The chemical problem at this site is to cover greasy side chains while satisfying the polar ones between them. The target, a DUF5753 domain-containing protein from Thermomonosporaceae, presents a helical face bearing tryptophan, beside strands and loops that mix hydrophobic groups with hydroxyls and arginines.

Target sequence: MPLGAEECLSELAFELESKGWMTLPQFDTSPKFLRVIDVRVPRIGQSVMLVAAPKVPSAEQVPWYKSATGVLFGPCTAPAKAAEAVHHLLAPWVSSALQARRDTHEPFQ

Starting design, an 81-residue minibinder: MVPQLIAESGGKRNVVEVFFDPDPGDDEAYAWALNEMYIDAIGLARLYGADEVEVRDADSGESVTYTLDELKALVLEAAAQ

Predicted complex (target, then binder):
């Protein structure tokens, strides 16, 4: 019944791609992880990997998605919710970067 | 480099080790990983109520302390490249 790491990360990748993110699986590494970028601003991104469930009684005892610094995005049984969390982390940065790019690459005419 | 992010508020020092494994000699991978770390540093500062984040190389002991405004500028400048 438990999903493997590649399966969990692939489910997250599907949800992120439905929101317009590009995902780049890195499954030949330890830990396995997913790189998440917007192709318009590829320098802005996030690595997502798995961690054991938090040790609280109410937490579902499955792997959880986490950031490179350990911020939890949610359990692997809820990939759509985790994708929302990743989107909330990154989308403001992408928006800011695109606005800054327009201000410098399209000067007053 | 083995980076640590350090956020201090109210005399509490919060230290987090960062997953940072760009391929050696790959300048694009290194730049990408560095920018991810700056985004995470802003998140860490927000989480702990810190105004600054120290980025420390655990191997050499060298460090640089950034304000949140400096980190934001670094992220956006890298994104404009």
């Amino acid at each position: 019944m438990p999903l493997g790491a590649e399966e969990c990360l692939s489910e997250l990748a599907f949800e992120l791609e439905s929101k317009g993110w590009m995902t780049l699986p890195q499954f030949d590494t330890s830990p396995k992880f997913l790189r998440v970028i917007d192709v318009r601003v590829p320098r802005i991104g996030q690595s997502v990997m798995l961690v054991a469930a938090p040790k609280v009684p109410s937490a579902e005892q499955v792997p959880w998605y986490k950031s490179a610094t350990g911020v939890l995005f949610g359990p692997c049984t809820a990939p759509a919710k985790a994708a929302e969390a990743v989107h909330h982390l990154l989308a403001p940065w992408v928006s800011s970067a695109l606005q800054a790019r327009r201000d410098t690459h399209e000067p007053f005419q | 480099m083995v980076p640590q992010l350090i956020a201090e508020s109210g005399g509490k020092r919060n230290v987090v080790e960062v997953f940072f494994d760009p391929d050696p000699g790959d300048d694009e991978a290194y730049a990408w990983a560095l920018n991810e770390m700056y985004i995470d540093a802003i998140g860490l500062a927000r989480l702990y109520g810190a105004d600054e984040v120290e980025v420390r190389d655990a191997d050499s002991g060298e460090s640089v302390t950034y304000t949140l405004d400096e980190l934001k500028a670094l992220v956006l400048e890298a994104a404009a490249q």

All structures and binding effects here come from computation rather than measurement. Each mutant is made from the running best and compared with it. Mutations are always in the binder.

## Mutant 1

Leu76, in the binder's second helix, lies against target Trp93, Ser96 and Ala97. What does Leu76→Val do?

Prediction: It is expected to hurt. The mutant cannot be placed reliably on the target. Valine is shorter and less suited to helices, so it may fill this spot poorly.

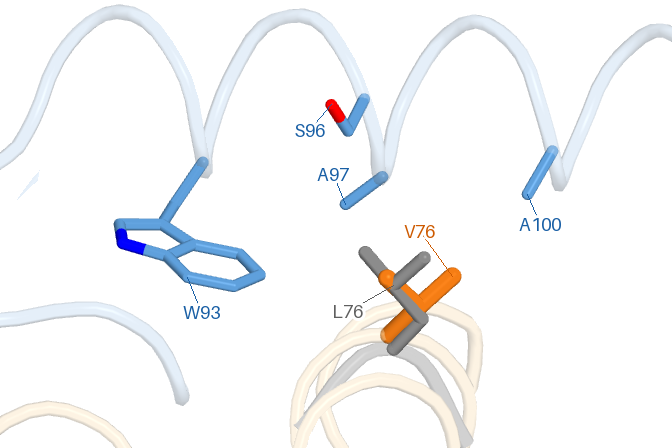
Leu76→Val near target Trp93, Ser96 and Ala97, with the old side chain gray, the new one orange and target residues blue. Each close-up shows one of several predicted models, with close polar atoms joined by dashes; only those that persist from model to model count as bonds in the text.

## Mutant 2

Binder loop residue Phe19 contacts target Pro31, Phe33, Met49 and Ala68, and shares a backbone hydrogen bond with Ala68. How does Phe19→Leu fare?

Prediction: It comes out behind, with no dependable binding geometry. This hydrophobic patch probably favors a broad aromatic ring.

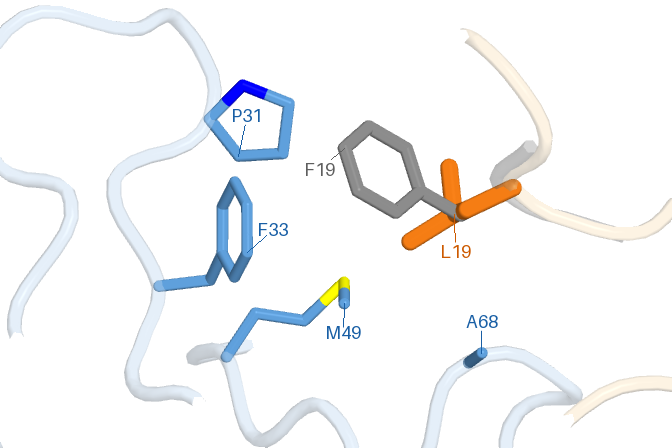
Phe19→Leu laid onto the earlier pose, with target Pro31, Phe33, Met49 and Ala68.

## Mutant 3

Trp32, in the binder's first helix, touches target Arg35, Ile37, Arg43, Gly45 and Gln46 and hydrogen-bonds to the target's Pro42 backbone. Binder Leu44 and Ala80, one in each helix, make no lasting contact. What follows from Trp32→Phe, Leu44→His and Ala80→Leu?

Prediction: The mutant is superior by the score and becomes the running best. Phe32 keeps the packing without the hydrogen bond, His44 has no stable partner, and Leu80 reaches target Ala100 and Arg101. Elsewhere, binder Leu5 meets target Thr69 and binder Ala31 meets target Arg43. Wider coverage may explain the gain, but no single mutation can be credited.

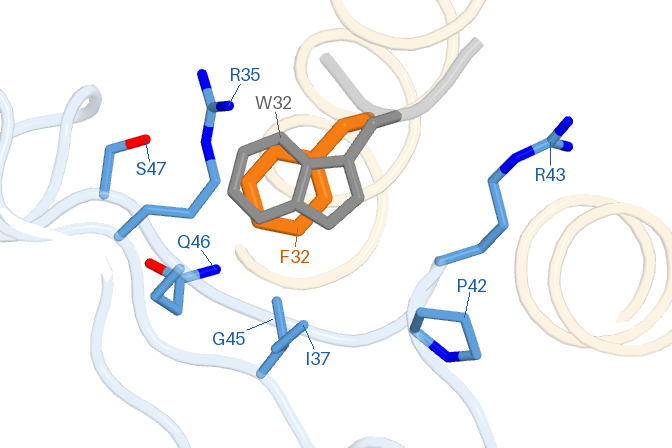
Trp32→Phe among target Arg35, Ile37, Pro42, Arg43 and Gln46.

## Mutant 4

Glu36, in the first helix, packs and hydrogen-bonds with target Gln46 and Ser47. What about Glu36→Gln?

Prediction: The mutation is expected to hurt. Gln36 keeps the packing and the bond to Ser47's backbone but loses the other hydrogen bonds. A carboxylate, accepting through both oxygens, seems to suit this strand better than an amide.

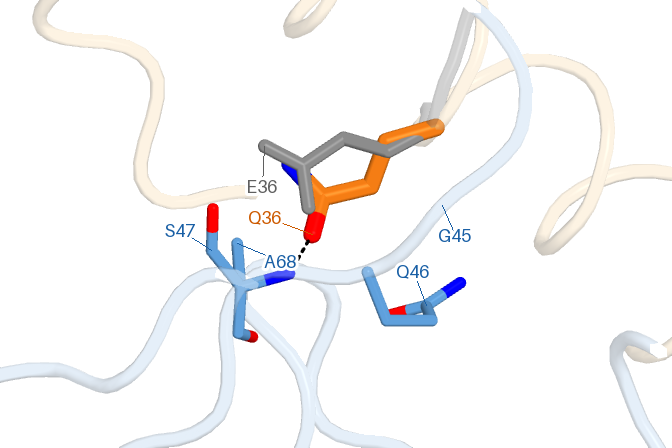
Glu36→Gln beside target Gln46 and Ser47.

## Mutant 5

Binder Leu76 still spans target Trp93, Ser96 and Ala97. How does Leu76→Phe compare?

Prediction: It comes out far behind. Phe76 touches Trp93 and Ser96 but misses Ala97, and binder Ala31 leaves target Arg43. Taken with the valine result, this suggests that shape matters as well as hydrophobicity.

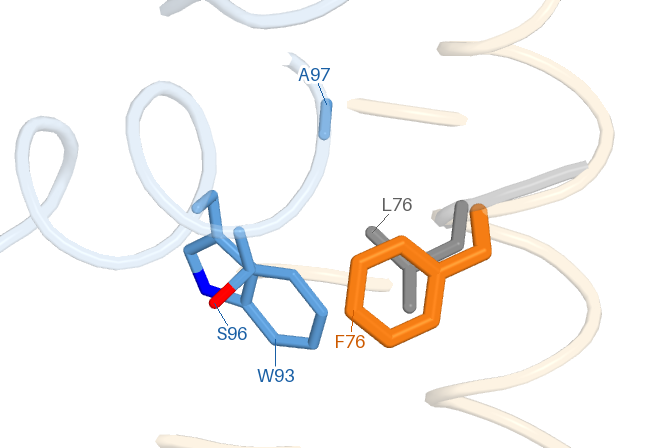
Leu76→Phe against target Trp93, Ser96 and Ala97.

## Mutant 6

Binder Phe19 covers target Pro31, Met49 and Ala68. Asn35, in the first helix, hydrogen-bonds to the backbone of target Arg43, and binder Leu80 touches target Ala100 and Arg101. What do Phe19→Ala, Asn35→Leu and Leu80→Phe do together?

Prediction: This mutant is far inferior by the score. Ala19 only grazes Ala68, Leu35 rests on Arg43 without a hydrogen bond, and Phe80 swaps Ala100 for target Ala97. Losing the ring at 19 is a plausible cause, though it is not isolated.

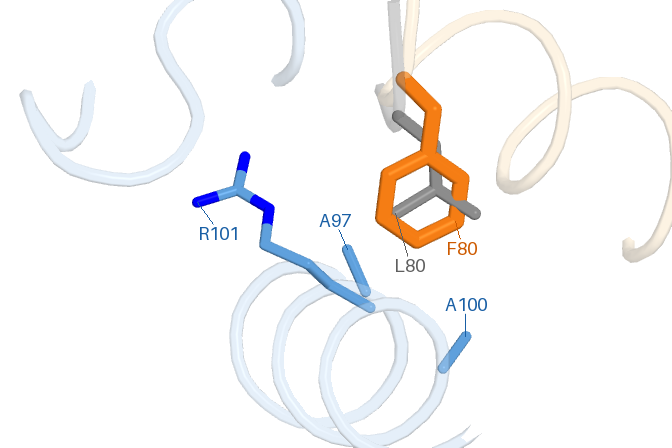
Leu80→Phe near target Ala97, Ala100 and Arg101.

## Mutant 7

Lys72, in the second helix, lies against target Trp93. What is the effect of Lys72→Arg?

Prediction: It is expected to help, and Arg72 joins the running best. The Trp93 contact persists, and binder His44 gains a hydrogen bond to the backbone of target Thr69. Arginine's flat, charged tip may suit the indole ring, although the contacts do not establish this.

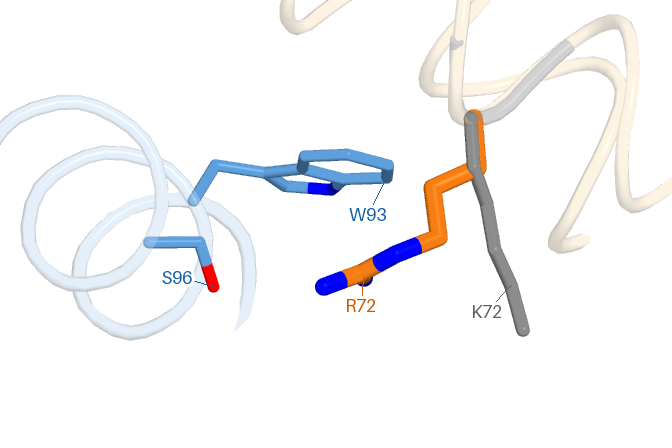
Lys72→Arg beside target Trp93 and Ser96.

## Mutant 8

Binder Phe32 sits among target Arg35, Ile37, Arg43, Gly45 and Gln46. How does Phe32→Arg perform?

Prediction: It comes out far behind. Arg32 packs only against Arg43 and brings positive charge close to Arg35, while binder Phe19 loses its backbone bond to target Ala68. Repulsion and lost packing probably both contribute.

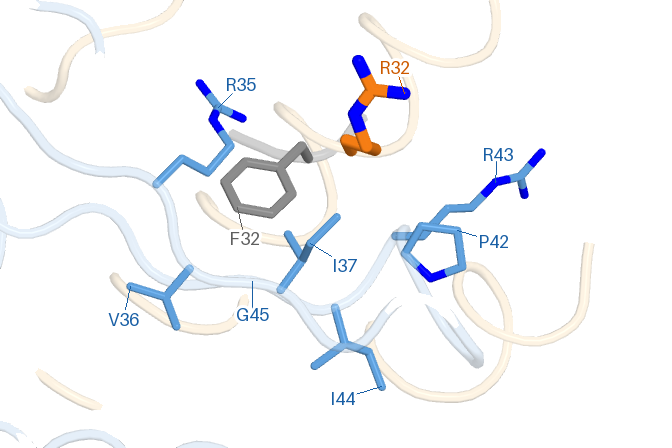
Phe32→Arg among target Arg35, Ile37 and Arg43.

## Mutant 9

Binder loop residue Val18 touches target Thr69, Phe32 lies between the target's Arg35 and Arg43, and Leu76 covers the target's Trp93 patch. What comes of Val18→Thr, Phe32→Asn and Leu76→Met?

Prediction: The combination is inferior by the score. Thr18 and Met76 keep their partners. Asn32 touches Arg35 and hydrogen-bonds to Arg43 but covers less surface. Binder Phe19 leaves target Pro31 and Met49, while binder Phe20 picks up target Pro31, Phe33 and Ser47. The missing ring at 32 is one possible cause.

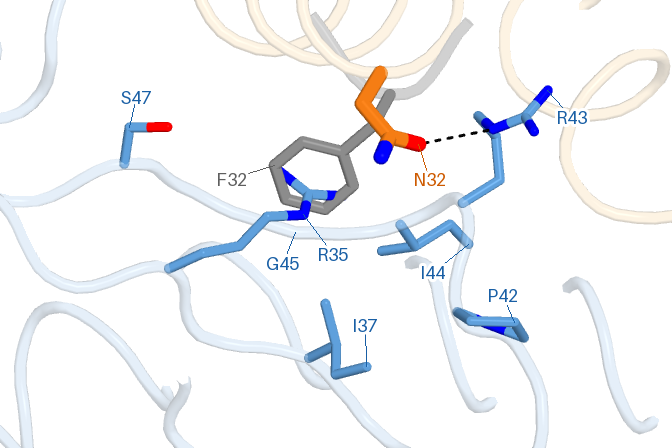
Phe32→Asn near target Arg35, Ile37 and Arg43.

## Mutant 10

The binder's last residue, Gln81, only brushes target Arg43. What does Gln81→Phe do?

Prediction: It is expected to hurt greatly. Phe81 makes equally little contact. Binder Leu5 and His44 lose interactions with target Thr69, and binder Glu36 stops packing against target Ser47. The local contacts do not explain so large an effect.

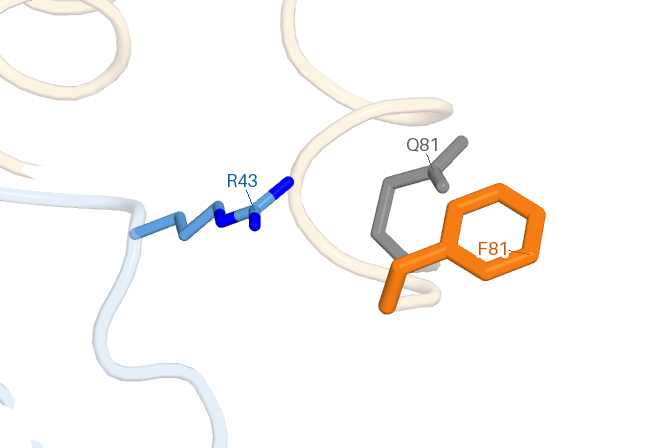
Gln81→Phe near target Arg43.

## Mutant 11

Val75, in the second helix, rests on target Trp93. How does Val75→Ala fare?

Prediction: It comes out far behind, and its position on the target becomes uncertain. Removing two methyl groups probably leaves a gap beside the indole, though it could also loosen the binder's own core.

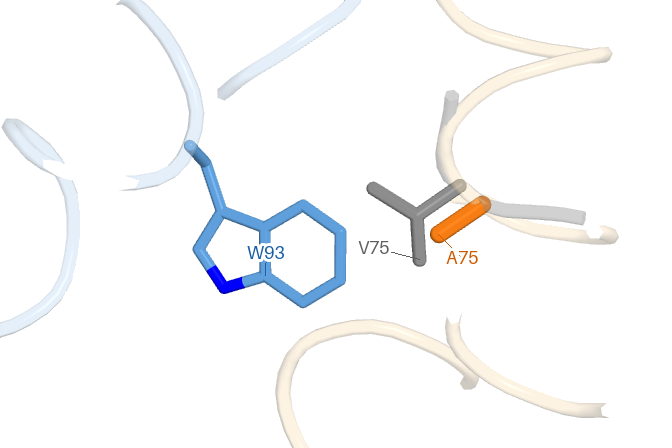
Val75→Ala beside target Trp93.

## Mutant 12

In the first helix, Glu28 forms a salt bridge with target Arg43, while Asp40 hydrogen-bonds to target Gln46, Ser67 and Thr69 and touches Val71. Binder Val75 contacts target Trp93. What happens with Glu28→Gln, Asp40→Glu and Val75→Leu?

Prediction: The mutant is far inferior by the score. Gln28 loses its partner. Glu40 keeps its hydrogen bonds and trades Val71 for target Ala68, and Leu75 still meets Trp93. The broken salt bridge is a suspect, but the three effects are entangled.

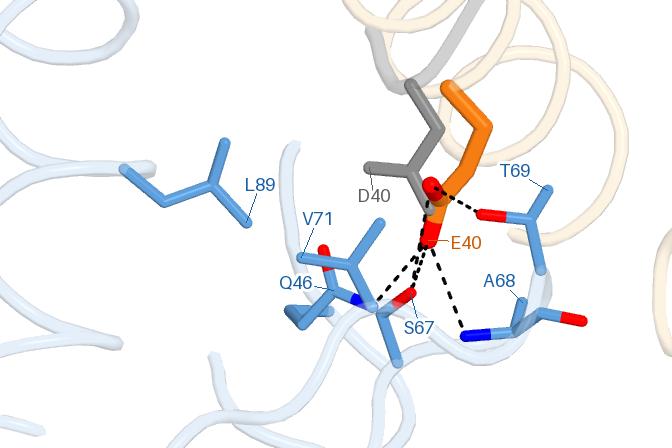
Asp40→Glu among target Gln46, Ser67, Ala68, Thr69 and Val71.

## Mutant 13

Binder Glu28 pairs with target Arg43. What does Glu28→Gln do alone?

Prediction: It is expected to hurt greatly. Gln28 makes no lasting contact, and binder Phe32 slips off target Gln46. Glutamine is nearly the same size as glutamate, so charge is probably what matters. This mutation could account for much of the previous loss.

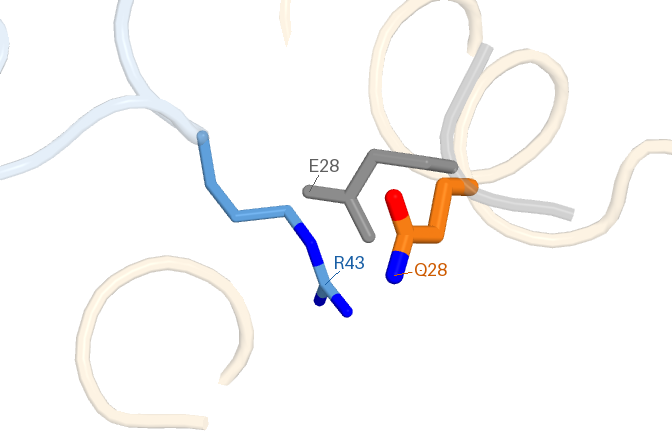
Glu28→Gln near target Arg43.

## Mutant 14

Along the first helix, Phe32 lies between the target's Arg35 and Arg43, Ile39 touches target Leu89 and Trp93, and Asp40 bonds to target Gln46, Ser67 and Thr69. What results from Phe32→Lys, Ile39→Ala and Asp40→Phe?

Prediction: The mutant comes out far behind, with no trustworthy placement. Any of the three could be responsible: lysine adds positive charge near arginines, alanine removes hydrophobic bulk, and phenylalanine cannot replace aspartate's hydrogen bonds.

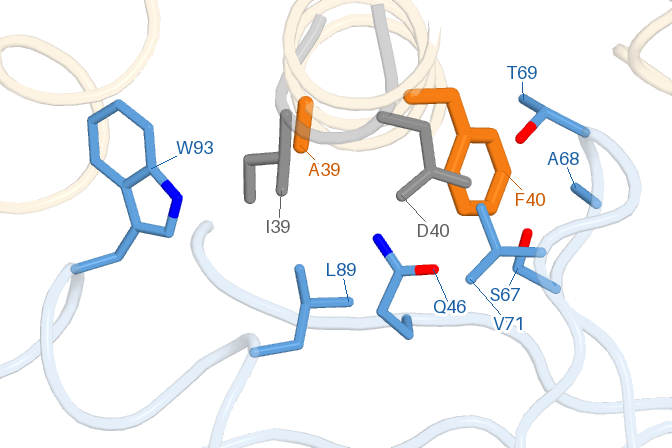
Asp40→Phe and Ile39→Ala laid onto the earlier pose, with target Gln46, Ser67, Thr69, Leu89 and Trp93.

## Mutant 15

Glu17, in the binder's second strand, skims target Ala68 and Thr69. In the first helix, Ala31 touches target Arg43 and Glu36 engages target Gln46 and Ser47. How do Glu17→Thr, Ala31→Ser and Glu36→Asn compare?

Prediction: Together they are far inferior by the score. Thr17 drifts out of contact and Ser31 hardly reaches Arg43. Asn36 hydrogen-bonds to both partners but loses Ser47's backbone. Binder Phe32 leaves Arg43, and binder His44 loses its bonds to Thr69. A shorter, neutral residue at 36 may contribute.

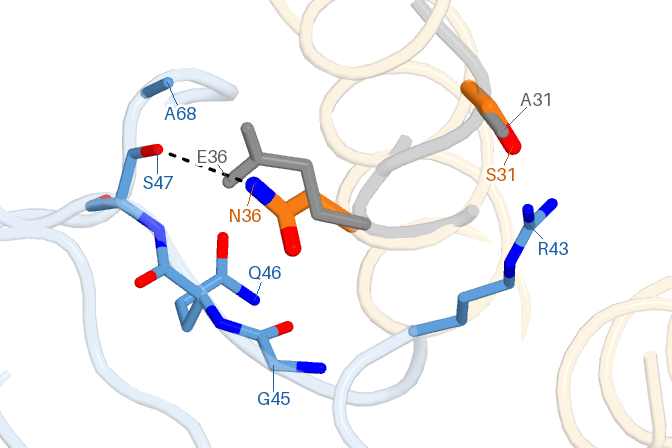
Glu36→Asn and Ala31→Ser near target Arg43, Gln46 and Ser47.

## Mutant 16

Leu5, in the binder's first strand, touches target Thr69. Binder Asp40 bonds to target Gln46, Ser67 and Thr69, and binder Gln81 grazes target Arg43. What about Leu5→Glu, Asp40→Glu and Gln81→Arg?

Prediction: They are expected to hurt greatly. Glu5 loses contact, Glu40 gives up the Gln46 hydrogen bond, and Arg81 remains marginal. Binder Val18 and Phe19 also shed contacts. Both mutants containing Glu40 fare poorly, hinting that it is too long, but neither isolates it.

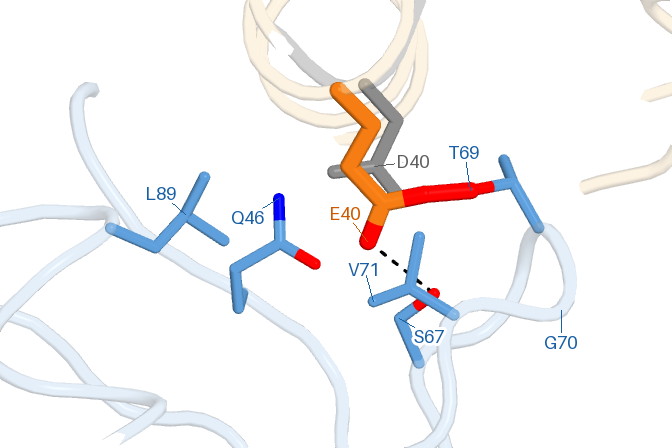
Asp40→Glu near target Gln46, Ser67, Thr69 and Val71.

## Mutant 17

Binder Glu17 skims target Ala68 and Thr69, binder Phe19 covers the target's Met49 patch and bonds to Ala68, and binder Glu28 pairs with target Arg43. What follows from Glu17→Asn, Phe19→Pro and Glu28→Arg?

Prediction: The mutant comes out far behind. Asn17 just brushes Thr69. Pro19, lacking both an aromatic ring and a backbone NH, only grazes Ala68. Arg28 faces Arg43 with like charge. Either of the last two mutations could plausibly explain the loss.

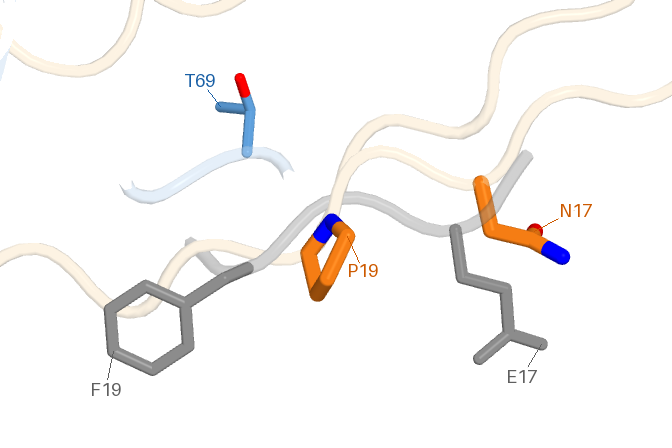
Phe19→Pro and Glu17→Asn near target Thr69, with the old binder laid onto the new pose.

## Mutant 18

Gly43, in the binder's first helix, has no lasting target contact. What does Gly43→Val do?

Prediction: It is superior by the score and becomes the running best. Val43 reaches target Val71, and binder His44 now packs against target Thr69, although binder Glu36 loses a backbone hydrogen bond with target Gln46. Valine probably fills space that glycine left empty.

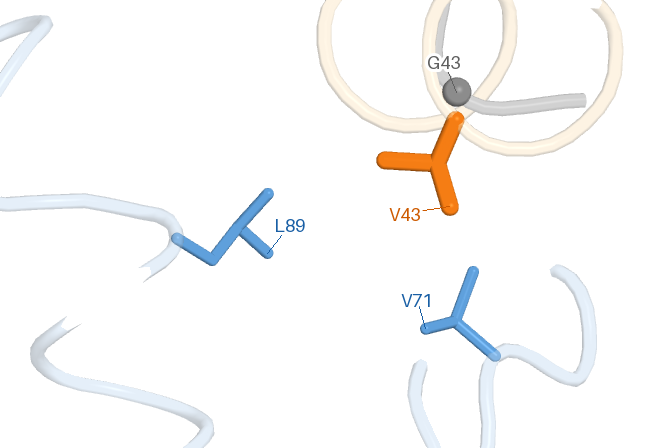
Gly43→Val near target Val71 and Leu89.

## What the target wants

Mutant 18 is the best design overall, carrying Trp32→Phe, Gly43→Val, Leu44→His, Lys72→Arg and Ala80→Leu. It comes out far ahead of the starting design in the prediction, and its interface is modelled with confidence.

Final sequence: MVPQLIAESGGKRNVVEVFFDPDPGDDEAYAFALNEMYIDAIVHARLYGADEVEVRDADSGESVTYTLDELRALVLEAALQ

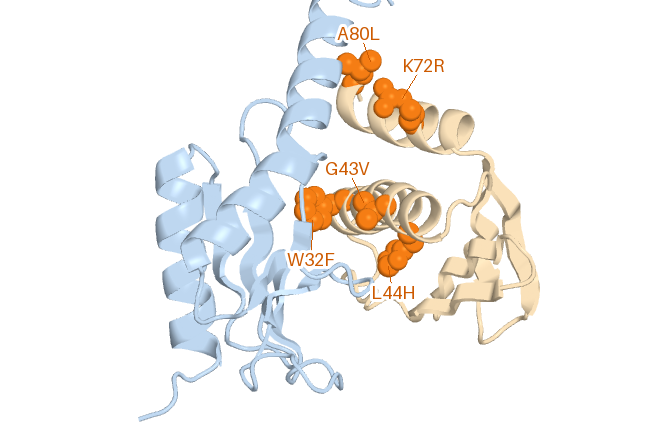
The final complex, with the target pale blue, the binder pale orange and side chains that differ from the start as orange spheres.

The predictions favor closely fitted side chains around target Trp93: binder Val75, Leu76 and Arg72, accompanied by Ile39 and Ile42. They also favor aromatic rings at binder position 19, over target Pro31, Phe33 and Met49, and at position 32, between target Arg35 and Arg43. Binder Val43 covers target Val71. Binder Leu80 reaches target Ala100 and Arg101, and binder His44 bonds to target Thr69, though neither was tested alone.

At the polar center, the predictions favor acids: binder Glu28 opposite target Arg43, binder Glu36 at target Ser47 and, less certainly, binder Asp40 among target Gln46, Ser67 and Thr69. They argue against neutralizing Glu28 or Glu36, placing positive charge near target Arg35 or Arg43, shrinking binder positions 19, 75 or 76, and putting phenylalanine at 76 or 81.